Q: The target is a SIMPL domain-containing protein from Herpotrichiellaceae: MTLNAAAAPKPPTVIHIEGRAKVRTVAERAALDIHVLDTGYDKDLASKNVITAVNTLQSRLDSLVSRLENGDISPASPITFYSIASLSISTRDDYDNEGNRPDPDKKLHTASSTIDVHFRDFTLLGDMVVRLSAMDYVGLRGVTWQLTDAKQAWLDEEVRLQALKHAIERAEAYARIISRERVTCVKIEDSSEFWPSGQMMQTARQVASVEAFGVGAGIQFEPGNIEVRGTVSVEFHAE

The starting minibinder is: MSSERAEELLREFERLHLRYSRELDPDTRSVLNFALFLANYAVENGADEEIEEEVAYFERLVRRKIRAFLRRRRRR

The two are predicted to dock like this:
């Protein structure tokens, strides 16, 4: 038997592509961040003012949710989730803008809490924002538009498949330009650690700019568009 | 944003709160309250770019609303 030193086949051109895709959809939920805060020289008064406002909000939220027999909030509830942070108290020396102490015997005390509320009913969200604007000690950061977990999971998978299709189309285009006839996908790296989900976040500016909407008038929220992004890293051989 | 700048803003908002909070209209009060929250957050945790932009926005908004409030009070 004779071993031949035949000419080696021409090696394939290696093409590396990061495929990308994005999908846009309408938000299914809204998250409202509510901040309750008071600052003053009387620690007990600051604490009482915040606790009173939080208890008022909690009572109202409880009246608005629909609960199952086991006490959980129903998935069909107009408010699907809320949480209330523990009261936070901080104390510091009081300084004016020049770094002087207006009264060295007094300290400033800040009491604060945060409330996160998830809405399914955006008309109720608008009514809540108007009501909160009238409450003492309450500030609003803004509204974050969200998808349900199920929709997010479905779109994450869909967008990854679209990203792969994009990479294949580009590799085929490059192969044609360099006069290669066949493209073989030899490696796919799923970038699941790259967080491809994007959410359109409304800032406190949008809610705080409600001056044109909130004074003397209701607020109508239109759900934002949410952009879900995906990438895949793909290696092809063109021959 | 420097820690010193965040502390300056916090002091300014605290003075406005202590002096005017009970007299302010609800909208202006809500804006000032959130500005206080942002300034406190920035002092305690530092500020990334998003927090810096929001603090700057709310600084301008608070000044505009307080100025409008003071004009209305003077006309009474």

A: All structures and outcomes here are computed predictions, with no experimental test behind them.

Q: The starting design has no reliable pose, so E14, in its first helix, has no clear partners. Is the binder predicted to bind better with E14I?

A: Yes, better. I14 settles against target T39 and L108, a patch that probably suits a branched hydrocarbon more than a charge. This variant becomes the baseline.

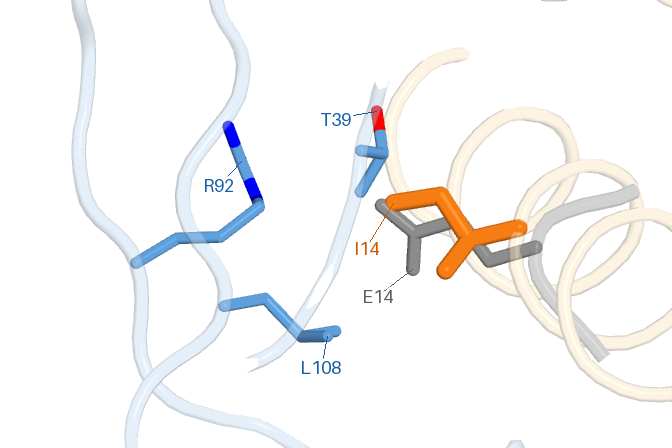
E14I, with the old side chain gray, the new one orange, and target T39, R92 and L108 blue. The close-ups each come from a single predicted structure, whose polar contacts are dashed; the description keeps to bonds found in a majority of the models.

Q: Binder R15 forms a salt bridge with target D94, and L36, in helix 2, rests on target L37. Is R15Y/L36F a stronger binder in the predictions?

A: No, it's far weaker, with no dependable pose. Tyrosine cannot keep the salt bridge, and phenylalanine may crowd L37, but either could be responsible.

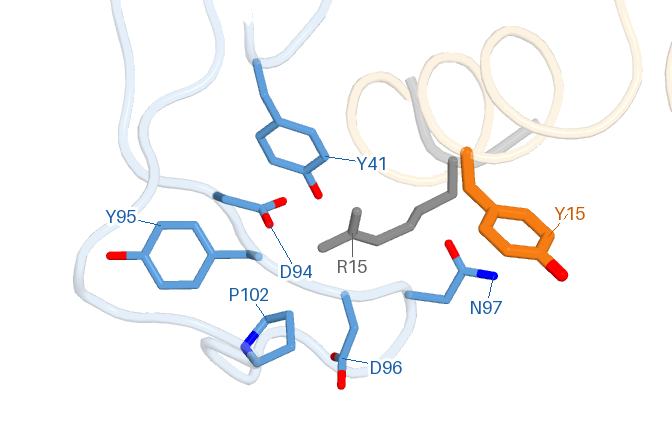
R15Y near target Y41, D94, Y95 and D96.

Q: Binder R11, in helix 1, lies against target Y95. Does R11E reduce predicted affinity?

A: Yes, affinity seems to decrease. E11 pairs with target R92, but binder R15 loses its bridge to D94 while gaining contact with target N97. The new ion pair apparently fails to repay the disruption.

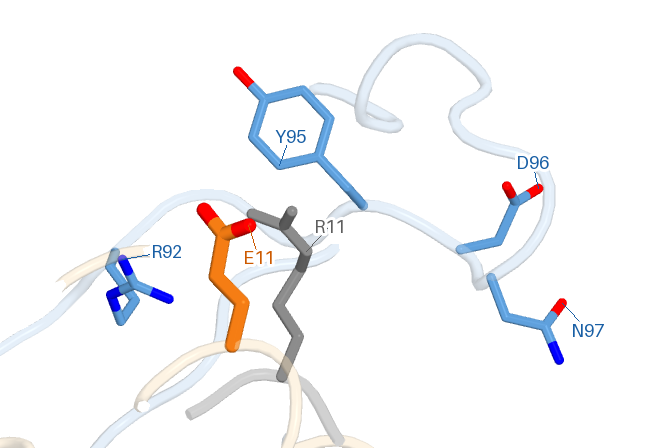
R11E near target R92, Y95 and N97.

Q: In helix 1, H17 hydrogen-bonds to target D38 and the backbone of T39, also packing against T39. In helix 2, S30 grazes target S133 and V138 through L140. Would H17T/S30Y be worth keeping?

A: No, predicted binding declines sharply, and the pose becomes uncertain. Threonine may be too short for histidine's bonds, or tyrosine too large for serine's space.

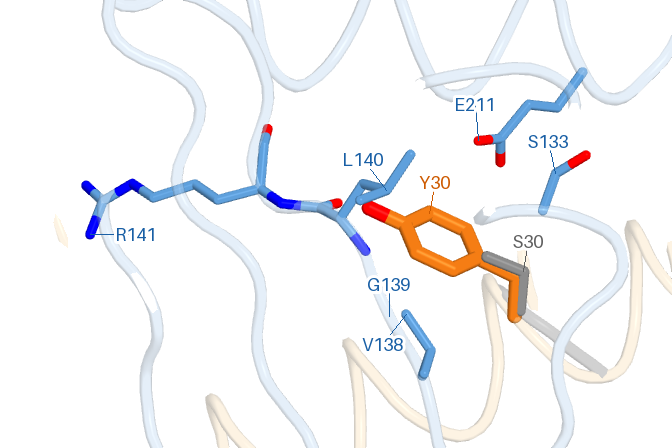
S30Y overlaid on the baseline pose, near target S133, V138, G139 and L140.

Q: In helix 3, E50 brushes target R141 and M201, and E54 leans on M201. Does E50L/E54I raise, lower or preserve modelled binding?

A: It lowers it greatly, leaving no convincing pose. Removing two acids near positively charged R141 may cost attraction, though their effects aren't separated.

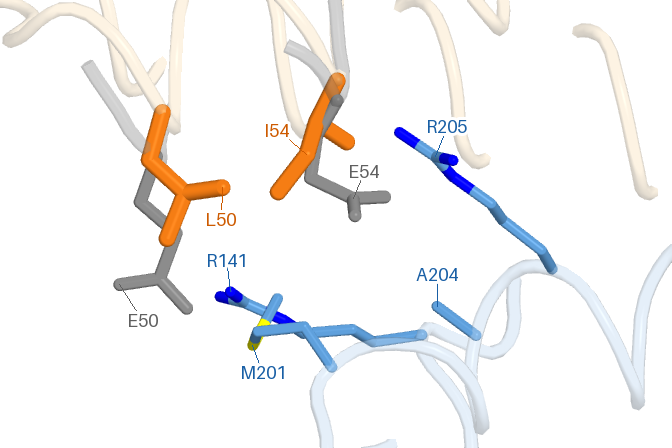
E50L/E54I overlaid on the baseline pose, near target R141 and M201.

Q: Binder E54 contacts target M201, while L61, further along helix 3, has no consistent partner. Does E54K/L61A sacrifice computed binding strength?

A: Yes, strength is sacrificed, and the binder's placement is unclear. Lysine might repel target R141, and alanine might weaken the binder's own packing.

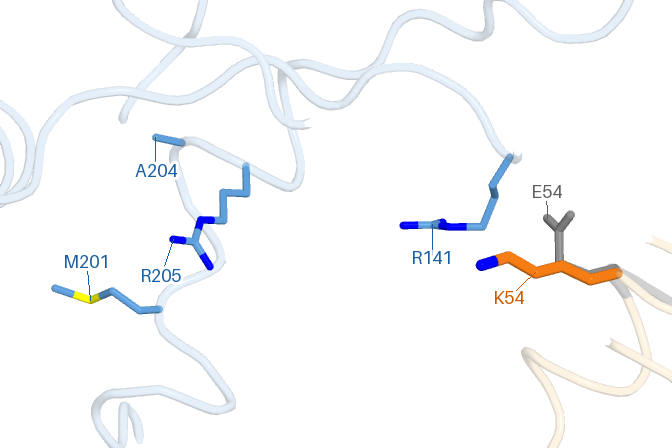
E54K near target R141, M201 and R205.

Q: D27, in helix 2, touches the like-charged target E211, and binder E50 skims target R141 and M201. Is binding expected to be better with D27N/E50D?

A: No, about the same. N27 grazes target S133 and F213, D50 holds no contact, and binder E44 loses its hydrogen bond to target S90. Relief from repulsion may offset the losses. The baseline still carries only E14I.

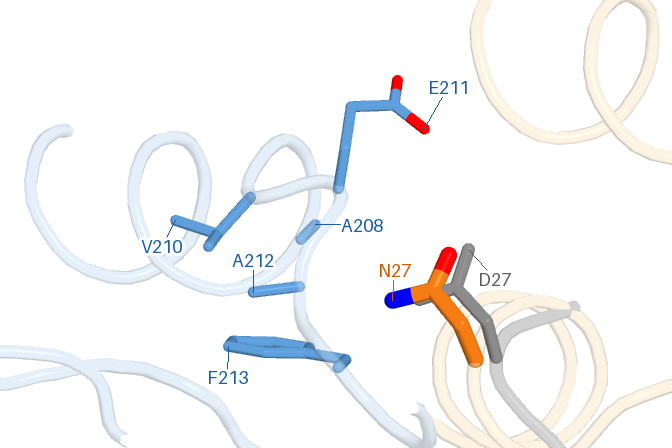
D27N near target V210, E211 and F213.

Q: N33, in helix 2, nestles against target Y137 and V138, hydrogen-bonding to the V138 backbone. Is N33D predicted to be a stronger binder?

A: No, it's much weaker, without a trustworthy pose. Aspartate has a similar shape, so the likely causes are the lost amide hydrogen-bond donor and the new charge near target D136.

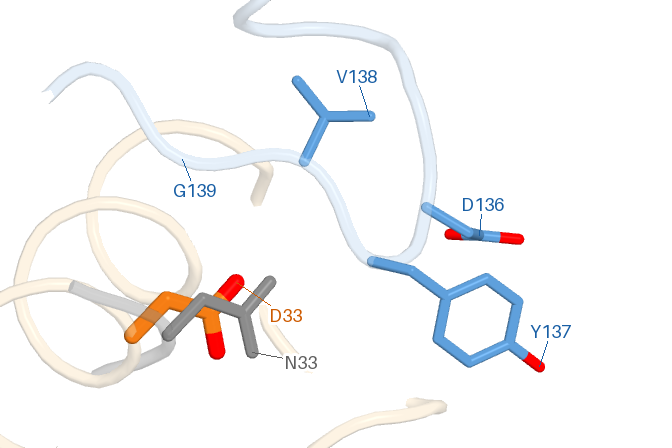
N33D near target D136, Y137 and V138.

Q: L18, in helix 1, packs against target Y41. Does L18T reduce computed affinity?

A: Yes, it seems to decrease steeply, and no clear pose emerges. Small, polar threonine probably cannot cover the aromatic ring as leucine does.

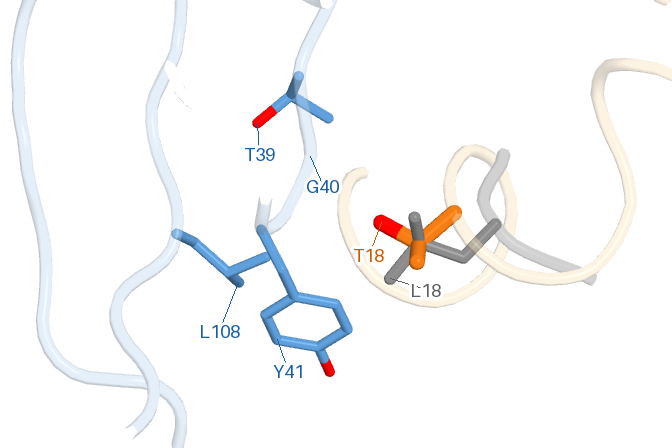
L18T near target T39, Y41 and L108.

Q: Binder D27 sits against target E211, and binder N33 bonds to the target's V138 backbone. Would D27Y/N33F be worth adopting?

A: No, modelled binding declines, and the contacts are uncertain. Phenylalanine also removes the amide at 33, which fits the N33D result, although Y27 may contribute.

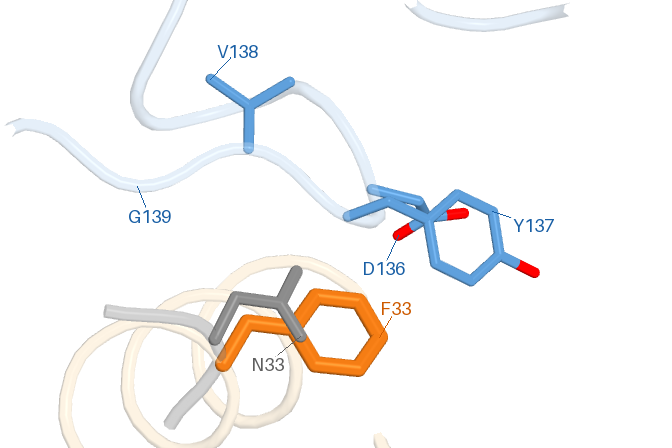
N33F near target Y137, V138 and G139.

Q: F37, in helix 2, lies on target H35 and L37, while F58, in helix 3, just reaches target A204. Does F37W/F58W raise, lower or preserve predicted binding?

A: It raises it. W37 keeps the same partners, W58 lightly meets target L140, R141 and V207, and binder K65 gains packing and a salt bridge with target E211. Larger rings may fill the interface better, though neither can be credited alone. Both join the baseline.

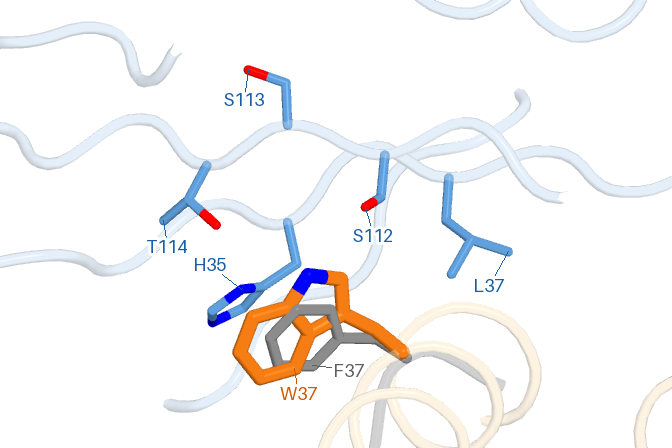
F37W near target H35, L37 and S112.

Q: Binder S30 lightly contacts target S133 and V138 through L140. Does S30A sacrifice predicted strength?

A: Yes, it does. A30 retains only faint contact with S133 and V138, and binder K65 stops packing against target E211. The serine hydroxyl probably helps along this strand.

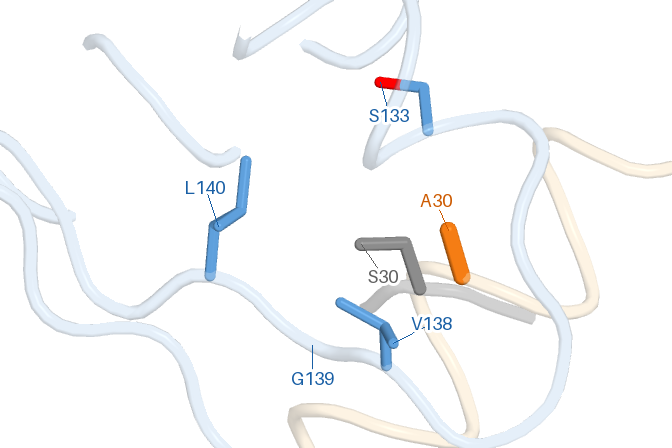
S30A near target S133, V138 and L140.

Q: R29, in helix 2, forms a salt bridge with target D136. Is modelled binding better with R29K?

A: No, about the same. Lysine keeps the bridge, suggesting either positive side chain serves, although binder K65 loses its contacts with target E211. The baseline keeps arginine.

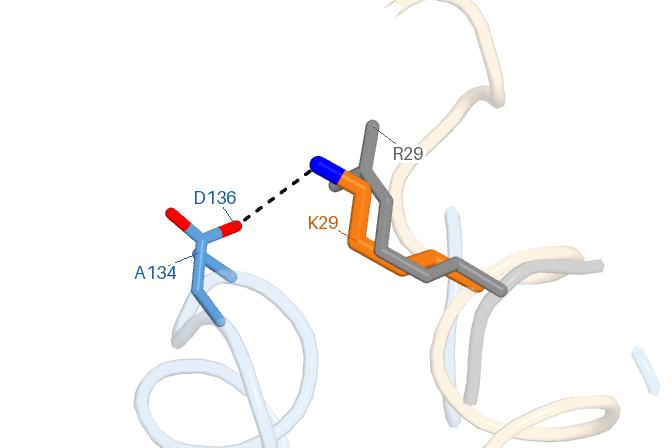
R29K near target A134 and D136.

Q: Binder L61 now grazes target E211. Is the L61F variant expected to be a stronger binder?

A: No, it binds about as well and isn't kept. F61 finds no lasting partner, and binder R64 and K65 lose their bridges to E211, suggesting those add little.

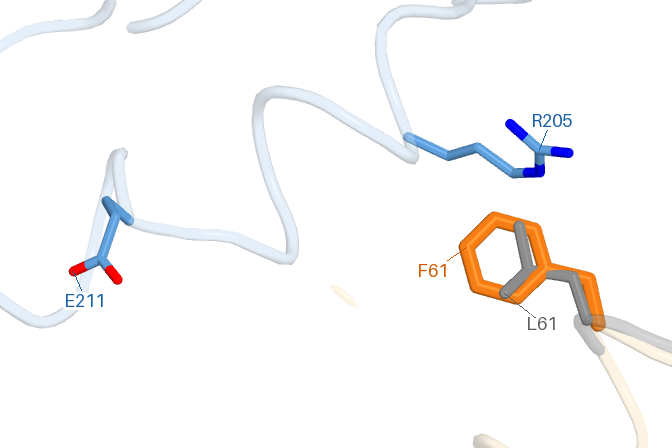
L61F near target R205 and E211.

Q: Binder D27 now rests on target V210. Does D27E reduce predicted affinity?

A: No, affinity seems steady. E27 skims target S209 and V210, and the bridges to E211 vanish again. This region appears tolerant, and the baseline stays unchanged.

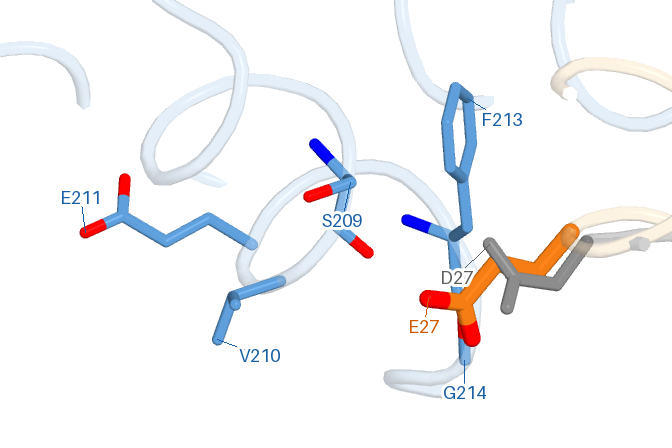
D27E near target S209, V210 and E211.

Q: Binder H17 hydrogen-bonds to target D38 and lies against T39. Would H17Y be worth keeping?

A: Yes, computed binding improves, and it joins the baseline. Y17 makes the same contacts, so they don't explain the gain. Its longer reach may simply fit better.

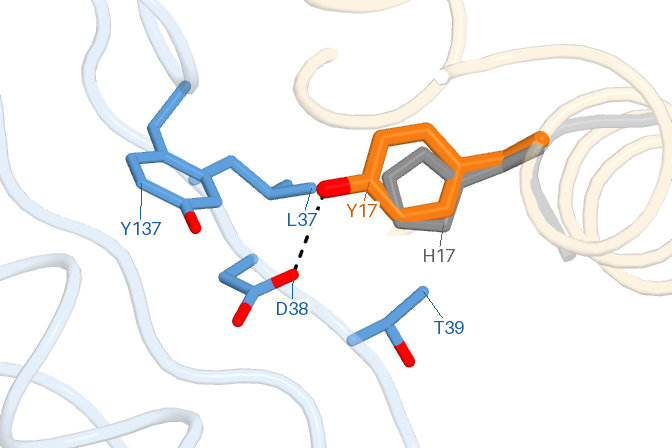
H17Y near target L37, D38, T39 and Y137.

Q: Which design comes out best overall?

A: E14I/H17Y/F37W/F58W, which has a confidently modelled interface and is predicted to bind far better than the start: MSSERAEELLREFIRLYLRYSRELDPDTRSVLNFALWLANYAVENGADEEIEEEVAYWERLVRRKIRAFLRRRRRR

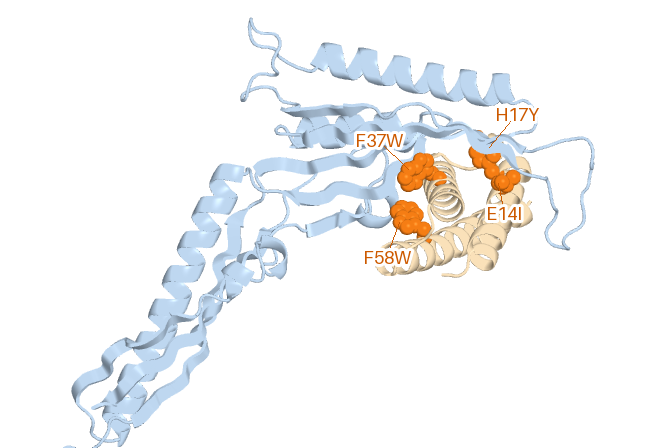
The final complex, with the target pale blue, the binder pale orange, and the E14I/H17Y/F37W/F58W side chains as orange spheres.

Q: What does this target want from a binder?

A: In helix 1, the predictions favor hydrophobic I14 and L18 against target T39, L108 and Y41, with a hydrogen-bonding aromatic at 17 for target D38. They also favor keeping R11 and R15 beside the target's D94 and Y95.

In helix 2, they favor compact polar side chains that reach the target's backbone: in the final model, S30 bonds to target L140 and N33 to target V138. Either arginine or lysine at 29 suits target D136. Tryptophans at 37 and 58 are favored as a pair, the first against target H35 and L37, the second against target R141, which also pairs with binder E54.

The predictions argue against acids at binder positions 11, 14 and 33, threonine at 18, replacing S30 with alanine, and making 50 and 54 hydrophobic together. Salt bridges to target E211 look attractive but can disappear at little predicted cost.